How does a small protein hold on to a surface that mixes oily side chains with charged ones and is built from helices, strands and loops? Nonpolar groups favor burial, while polar groups give up water at a cost unless they find new partners. This site on a redoxin domain-containing protein from the Chryseobacterium group poses that problem to an 81-residue minibinder. All structures and binding outcomes here are computer predictions, not measurements.

Target: MTFGILHSQELKTYSFQNLPEKLEKPTLIYMKTSWCSICKIQMHQIEKDPELKNQMNEKVYFVIFDTEKSKEKIEFFGKTYQYISNGNAGIHELALELERNKKPVYPTWILINSAGKVLFYQEGLIDNKSLKTMIRKAF

Starting binder: NKEKKAEKLMKKILKKIDKADLDDPKEMKEAAKLAKQYMGLVAYLEDGDYSKYSEEGYMRVGYFDENDEFVEYDAEEFFNQ

In silico complex, binder last:
């Protein structure tokens, strides 16, 4: 058996549509937009940390959610959400639900257990150490 | 008036972040600091509480209780346990 570097260095991501029907891990949602300058910093930090990426791949369903470009109907914990166009701009209903209808802030991090309970909600850039701690405390 | 000044500063911060070379450690560190300052201005505009703004930045971390009310963690306690 070969070990060590065989752990995935690639961050595995899910869409809401391809989440398993039975969730055996928490879902970690990263809410972003295409114009989010801070989101570039966030992803750059994660990509440079192989330990964090391995932890995310093993312990959570990591969902990258572009709240303005995700236009498909989403079913999540028994509810159905649709994209809402409002003039020249649009946003997904699920984003509004997850942010409790507050003014959107990006990035936003949400950790939800398999029962649908929000364990952790954070707005803004989170450092890798804090992200590792958040994942660890979900268990 | 203070709100308009905050919004102008937020835009200036985002422009600086967009110009940063994230492969340069100094520029990456400065961009991360700017991102935290940006979040302090967001908190000011949302809550009217400028005391949360600082040069070291501001992070809003918490959970929603059984009444869907946001409960903010003490970030040092939460992340240091």
């Amino acid at each position: 058996m070969t070990f060590g570097i065989l752990h995935s260095q690639e961050l595995k991501t899910y869409s809401f549509q391809n989440l398993p029907e039975k969730l055996e891990k928490p879902t970690l949602i990263y809410m972003k937009t295409s114009w989010c300058s801070i989101c570039k910093i966030q992803m750059h930090q994660i990509e440079k940390d192989p330990e964090l990426k391995n932890q995310m791949n093993e312990k959570v369903y990591f969902v990258i959610f572009d709240t303005e470009k995700s236009k498909e109907k989403i079913e999540f914990f028994g509810k159905t959400y649709q994209y809402i166009s409002n003039g020249n701009a649009g946003i997904h209903e699920l984003a509004l639900e997850l942010e409790r209808n507050k003014k959107p802030v990006y990035p936003t991090w949400i950790l939800i257990n398999s029962a649908g309970k929000v364990l952790f909600y954070q707005e803004g850039l989170i450092d890798n150490k804090s992200l590792k701690t958040m994942i660890r405390k979900a268990f | 008036n203070k709100e308009k000044k905050a919004e102008k500063l937020m835009k200036k911060i985002l422009k600086k972040i967009d110009k940063a070379d994230l492969d340069d450690p100094k520029e990456m560190k400065e961009a991360a600091k700017l991102a935290k300052q940006y979040m302090g201005l967001v908190a000011y505009l949302e809550d009217g509480d400028y005391s949360k703004y600082s040069e070291e930045g501001y992070m809003r971390v918490g959970y929603f209780d059984e009444n869907d009310e946001f409960v903010e963690y003490d970030a040092e306690e939460f992340f240091n346990q």

Mutations always refer to the binder. Each trial is compared with the current lead, initially the starting binder.

Problem 1. What does M39F do in the binder's second helix?

Solution. M39F is expected to enhance affinity and becomes the current lead. Methionine touches target V105, E123 and G124; phenylalanine keeps these and adds I38, Y106 and P107. The broad ring probably fills this largely nonpolar patch better, although binder R60 loses a backbone hydrogen bond to target E123.

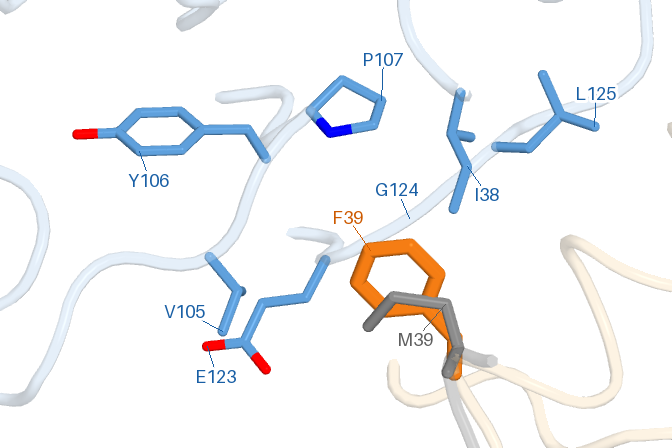
M39F near target I38, V105, Y106 and P107, with the old side chain gray, the new one orange and target residues blue. Here and below, any dashes link polar atoms that lie close in one sampled model; only those that persist from model to model count as bonds in the text.

Problem 2. How does L22F, in the loop after the first helix, fare?

Solution. L22F is predicted to be neutral and is not kept. Both residues lie against target K40, I41 and H44. A backbone hydrogen bond to H44 appears, but the larger side chain finds no new partner.

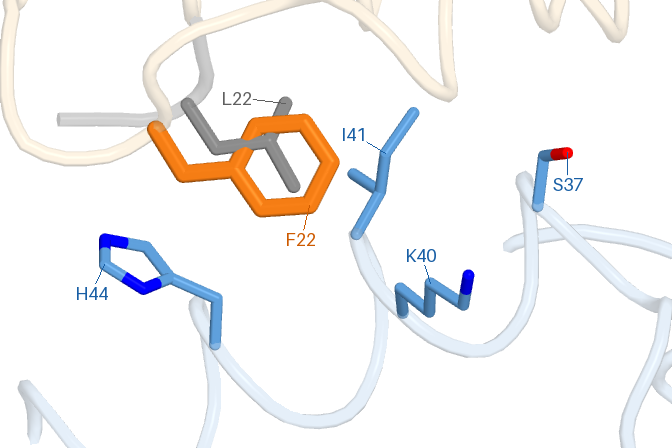
L22F beside target K40, I41 and H44.

Problem 3. What follows from M59G in the first strand?

Solution. No real change is expected from M59G, so the current lead stands. Methionine's contact with target Q122 gives way to a backbone hydrogen bond with E123, while binder Y58 takes up Q122. The side chain appears dispensable.

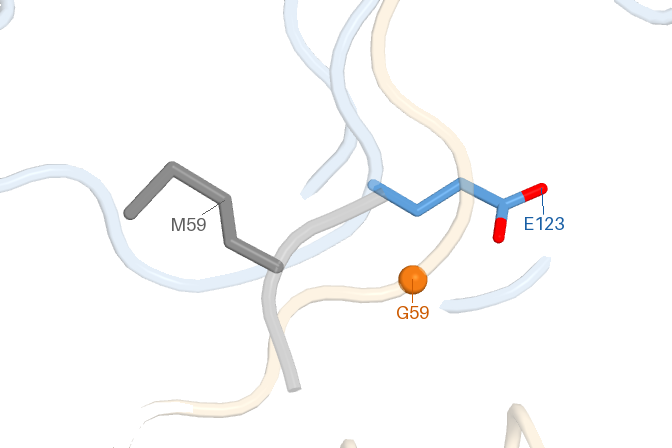
M59G near target E123, with the old binder laid onto the new pose.

Problem 4. What is the effect of L22F+E46D+G62K?

Solution. This trio is expected to reduce affinity sharply and is dropped. Position 22 loses target H44. D46 loses the salt bridge to target K102 yet stays near negative E123. In the first strand, K62 loses glycine's backbone hydrogen bond to target Y121. Disrupted strand pairing is plausible, but neither E46D nor G62K is tested alone.

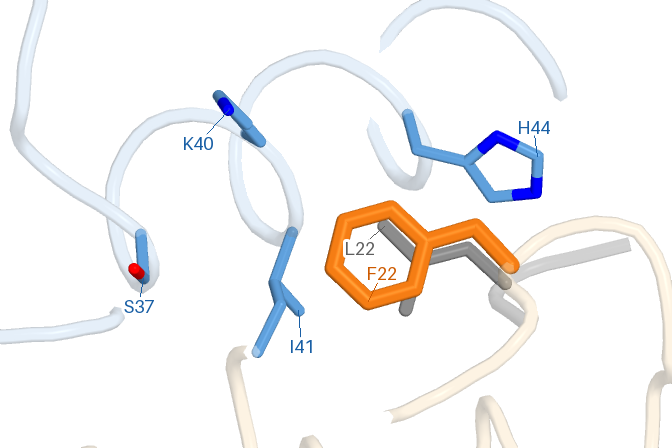
L22F with target S37, K40, I41 and H44.

Problem 5. How does M59L+Y63W+Y73Q compare?

Solution. The combination is predicted to be neutral and is set aside. Position 59 shifts from target Q122 to E123, strand residue 63 goes from resting on target L119 to grazing it and V118, and loop residue 73 loses its hydrogen bond to the L119 backbone. New contacts from the first helix may compensate.

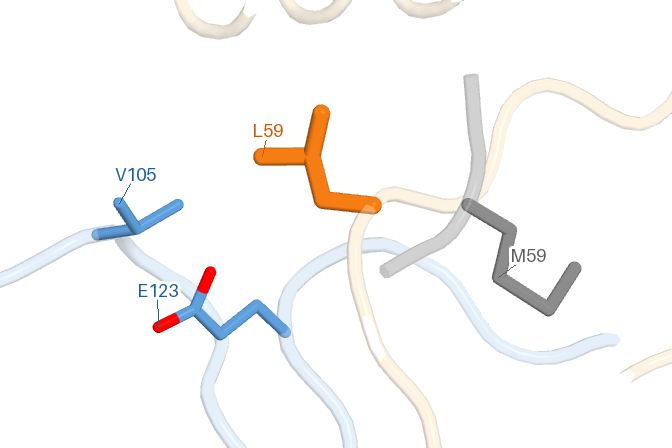
M59L near target V105 and E123, with the old binder laid onto the new pose.

Problem 6. What happens with F79V in the binder's last helix?

Solution. F79V is expected to hurt, so phenylalanine stays. Its ring spans target F120, I126, S130 and T133, whereas valine reaches only K129. Valine is also nonpolar, but is probably too short to cover this patch.

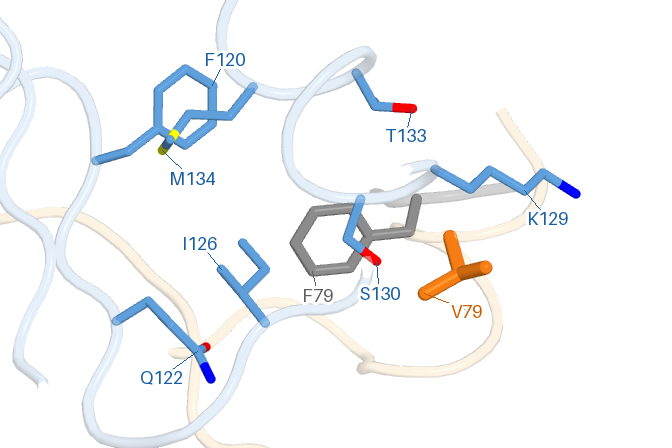
F79V among target F120, I126, K129, S130 and T133.

Problem 7. What does D18M do in the first helix?

Solution. Predicted binding is about the same with D18M, which is not adopted. Aspartate hydrogen-bonds to target S37, while methionine only brushes it. That bond seems worth little, perhaps because water can replace it.

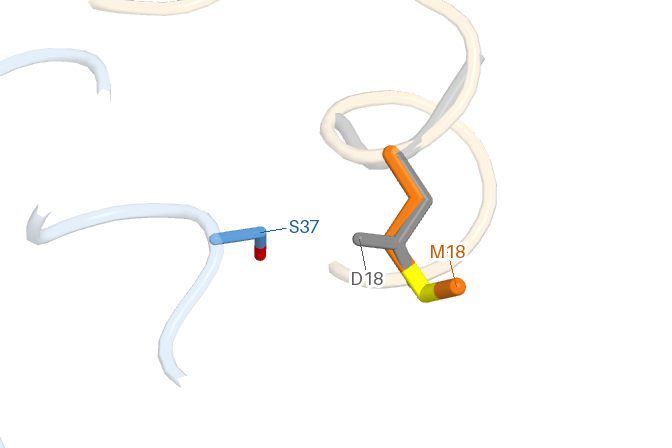
D18M beside target S37.

Problem 8. How does A31Q, in the second helix, fare?

Solution. A31Q is predicted to be deleterious and is discarded. Both residues touch target I41, but binder L22 now loses I41 and binder M28 loses target Q45. A longer, polar side chain against this oily residue may push its neighbors away.

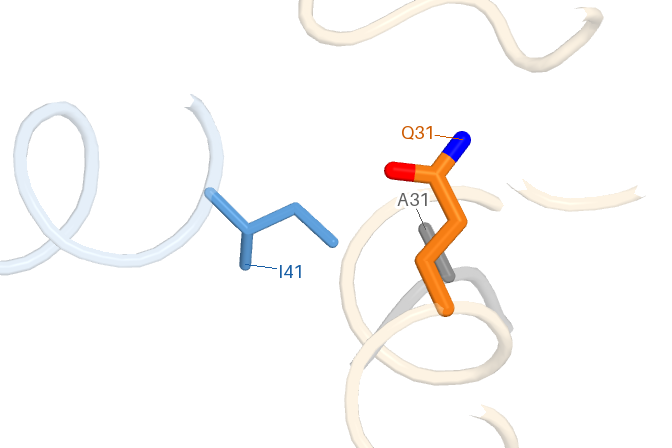
A31Q against target I41.

Problem 9. What comes of E46N, further along that helix?

Solution. E46N is expected to reduce affinity, leaving the current lead in place. Glutamate forms a salt bridge with target K102 but sits near like-charged E123. Asparagine has neither interaction and merely skims target K103 and V105. Binder R60 gains bonds to E123 but nears positive K102. These mixed changes give no clear explanation.

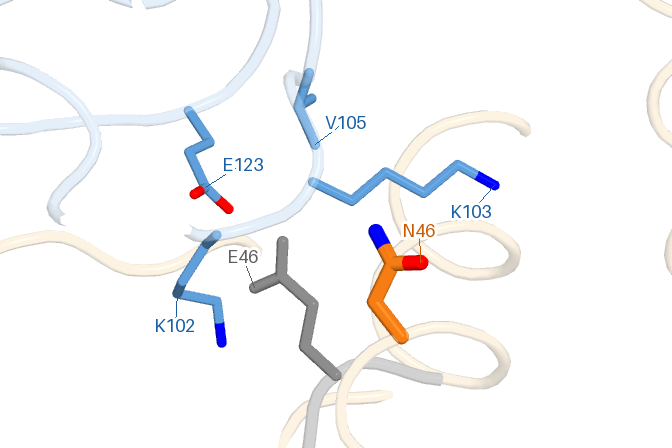
E46N near target K102, K103, V105 and E123.

Problem 10. What is the effect of L22M?

Solution. L22M is predicted to be neutral and is not kept. Methionine retains leucine's contacts with target K40 and H44 but loses I41. This loop position seems to tolerate several sizable nonpolar side chains.

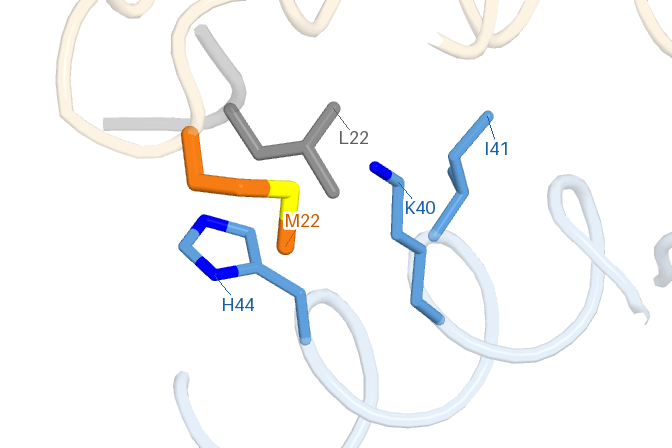
L22M beside target K40, I41 and H44.

Problem 11. How does L14I+D23Q+V61A compare?

Solution. Little change is expected, and the current lead stands. In the first helix, position 14 keeps target I38 and adds S37. Loop residue 23 trades its hydrogen bond to target H44 for glancing contacts with H44 and K48. Strand residue 61 still meets target F120 and Q122, so the nonpolar contacts largely survive.

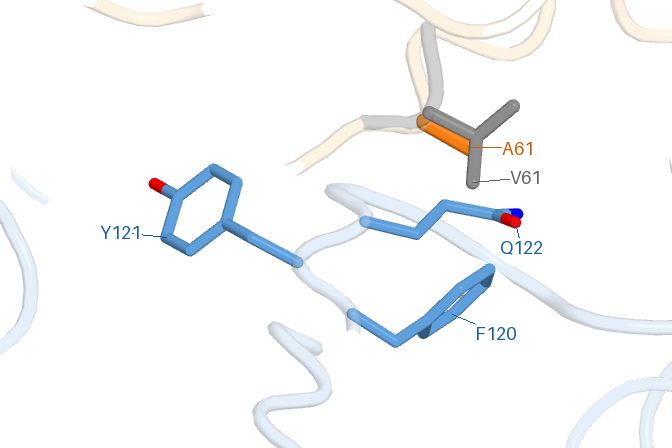
V61A against target F120, Y121 and Q122.

Problem 12. What does F70L do in the second strand?

Solution. F70L is expected neither to help nor to hurt, and is set aside. Leucine rests on target Y121 as phenylalanine does, suggesting that this contact needs no aromatic ring.

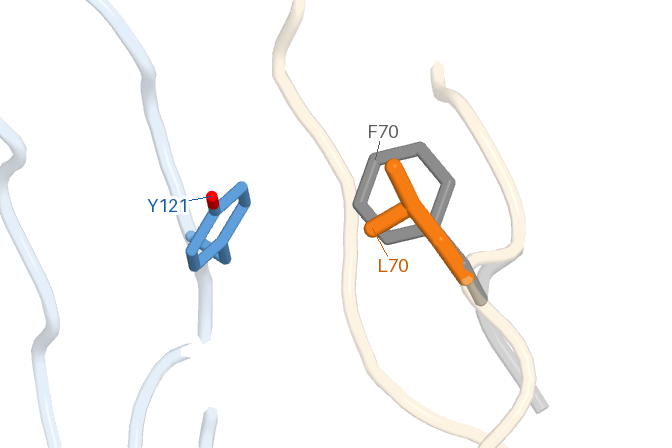
F70L against target Y121.

Problem 13. What follows from E46S?

Solution. E46S is predicted to be beneficial and joins F39 in the current lead. Serine makes no lasting target contact, shedding both the K102 salt bridge and the repulsion from E123. Elsewhere, binder L14 gains target W35 and a backbone hydrogen bond to S37. Charge removal alone cannot explain the result, since asparagine also removes it. Serine's smaller size may matter, but the contacts do not settle this.

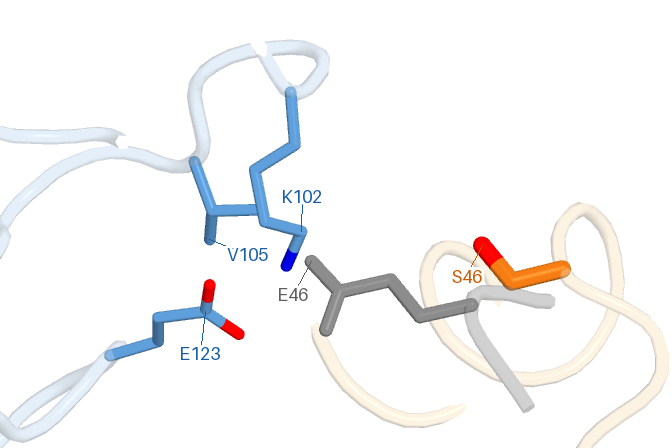
E46S near target K102, V105 and E123.

Problem 14. How does L22F+S46R+Y58R fare?

Solution. This set is predicted to be neutral and is not adopted. F22 keeps leucine's contacts. R46 forms a salt bridge with target E123 and a hydrogen bond to the K103 backbone. Loop residue 58, previously grazing target Q122 and E123, now leans on Q122 and hydrogen-bonds to S130. The cost of taking charged groups out of water may offset these bonds.

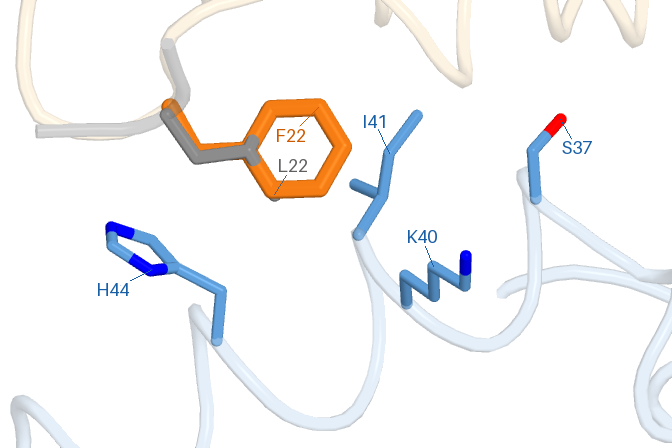
L22F with target S37, K40, I41 and H44.

Problem 15. What is the effect of L22F+F39M+S46R?

Solution. Together they are expected to hurt and are dropped. R46 again pairs with target E123, but F22 lacks the backbone hydrogen bond to target H44, and M39 gives up target I38 and Y106. Trial 1 makes the missing ring at 39 the likeliest cause, although this trial does not isolate it.

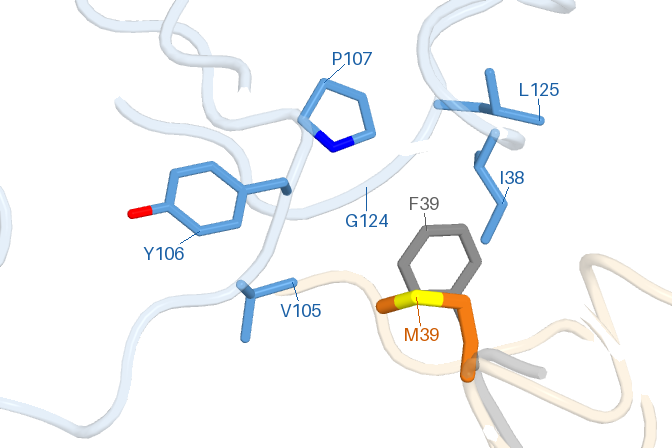
F39M near target I38, V105, Y106 and G124.

Problem 16. What happens with L22F+D23K+Y73F?

Solution. The set is predicted to be strongly deleterious, so the current lead stays. Position 22 loses target H44, and K23 loses aspartate's salt bridge to target K48. F73, lacking a hydroxyl, swaps the hydrogen bond to target L119 for contact with F120. Lysine's repulsion from K48 could dislodge the loop, but the blame cannot be assigned to one mutation.

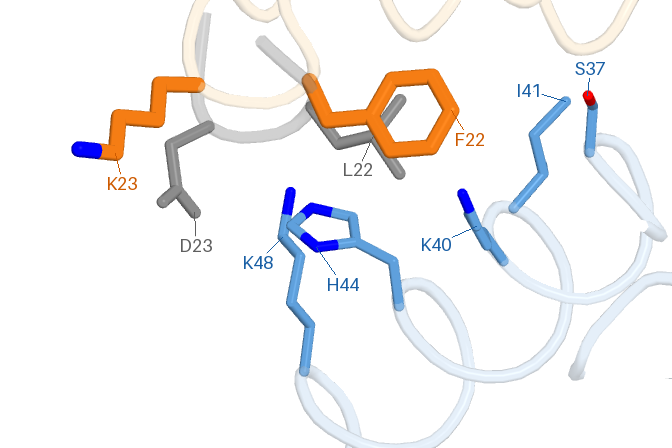
L22F+D23K near target K40, I41, H44 and K48.

Problem 17. How does L22F+S46R+M59G compare?

Solution. This combination is expected to help and becomes the current lead. F22 retains target K40, I41 and H44, while R46 gains a salt bridge to target E123. G59 gives up methionine's side-chain contact with E123 but keeps the backbone hydrogen bond. Binder E7 also pairs with target K103, and binder D23 hydrogen-bonds to H44. Glycine may leave room around E123, but no single mutation can take the credit.

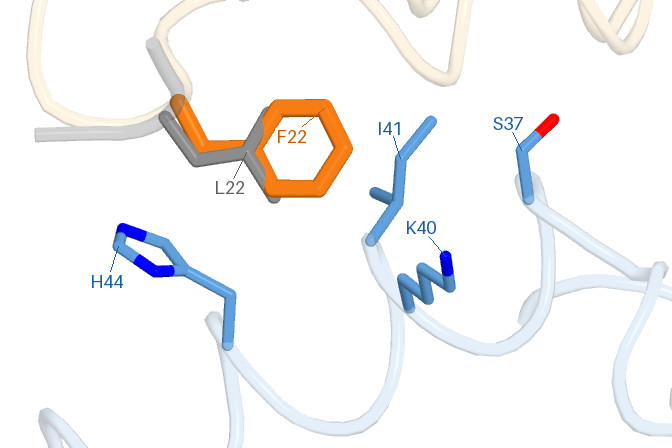
L22F with target S37, K40, I41 and H44.

The best design overall carries L22F+M39F+E46R+M59G. Its modelled interface is confident, and it is predicted to bind far better than the starting binder.

Final binder: NKEKKAEKLMKKILKKIDKADFDDPKEMKEAAKLAKQYFGLVAYLRDGDYSKYSEEGYGRVGYFDENDEFVEYDAEEFFNQ

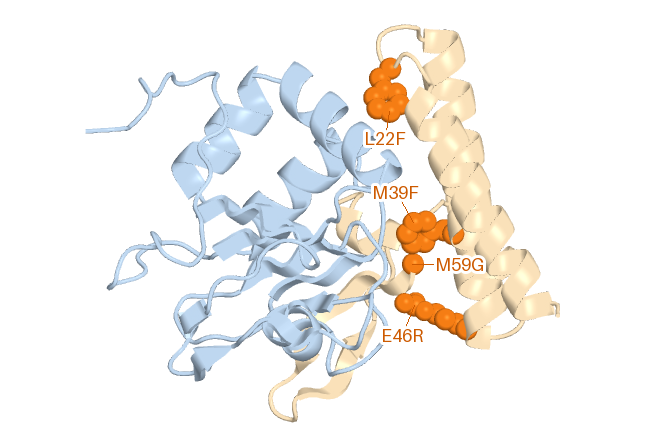
The final complex, with the target pale blue, the binder pale orange and side chains that differ from the start as orange spheres.

Against this target, the predictions favor large aromatic side chains at binder position 39, by target V105 and G124, and at 79, over target F120, S130 and T133. They favor nonpolar cover for target I38 and I41, with small alanine at binder 31 and leucine, methionine or phenylalanine at 22. Binder 59 to 64 runs along the target strand, with glycines 59 and 62 making backbone hydrogen bonds to E123 and Y121.

Near target E123, binder 46 does better in the predictions as serine than as glutamate or asparagine, while arginine is favored only alongside F22 and G59. Positions 18 and 70 appear more forgiving. The predictions argue against shrinking the rings at 39 and 79 and against glutamine at 31. Less certainly, because they are tried only in combinations, lysines at 23 and 62 also look best avoided.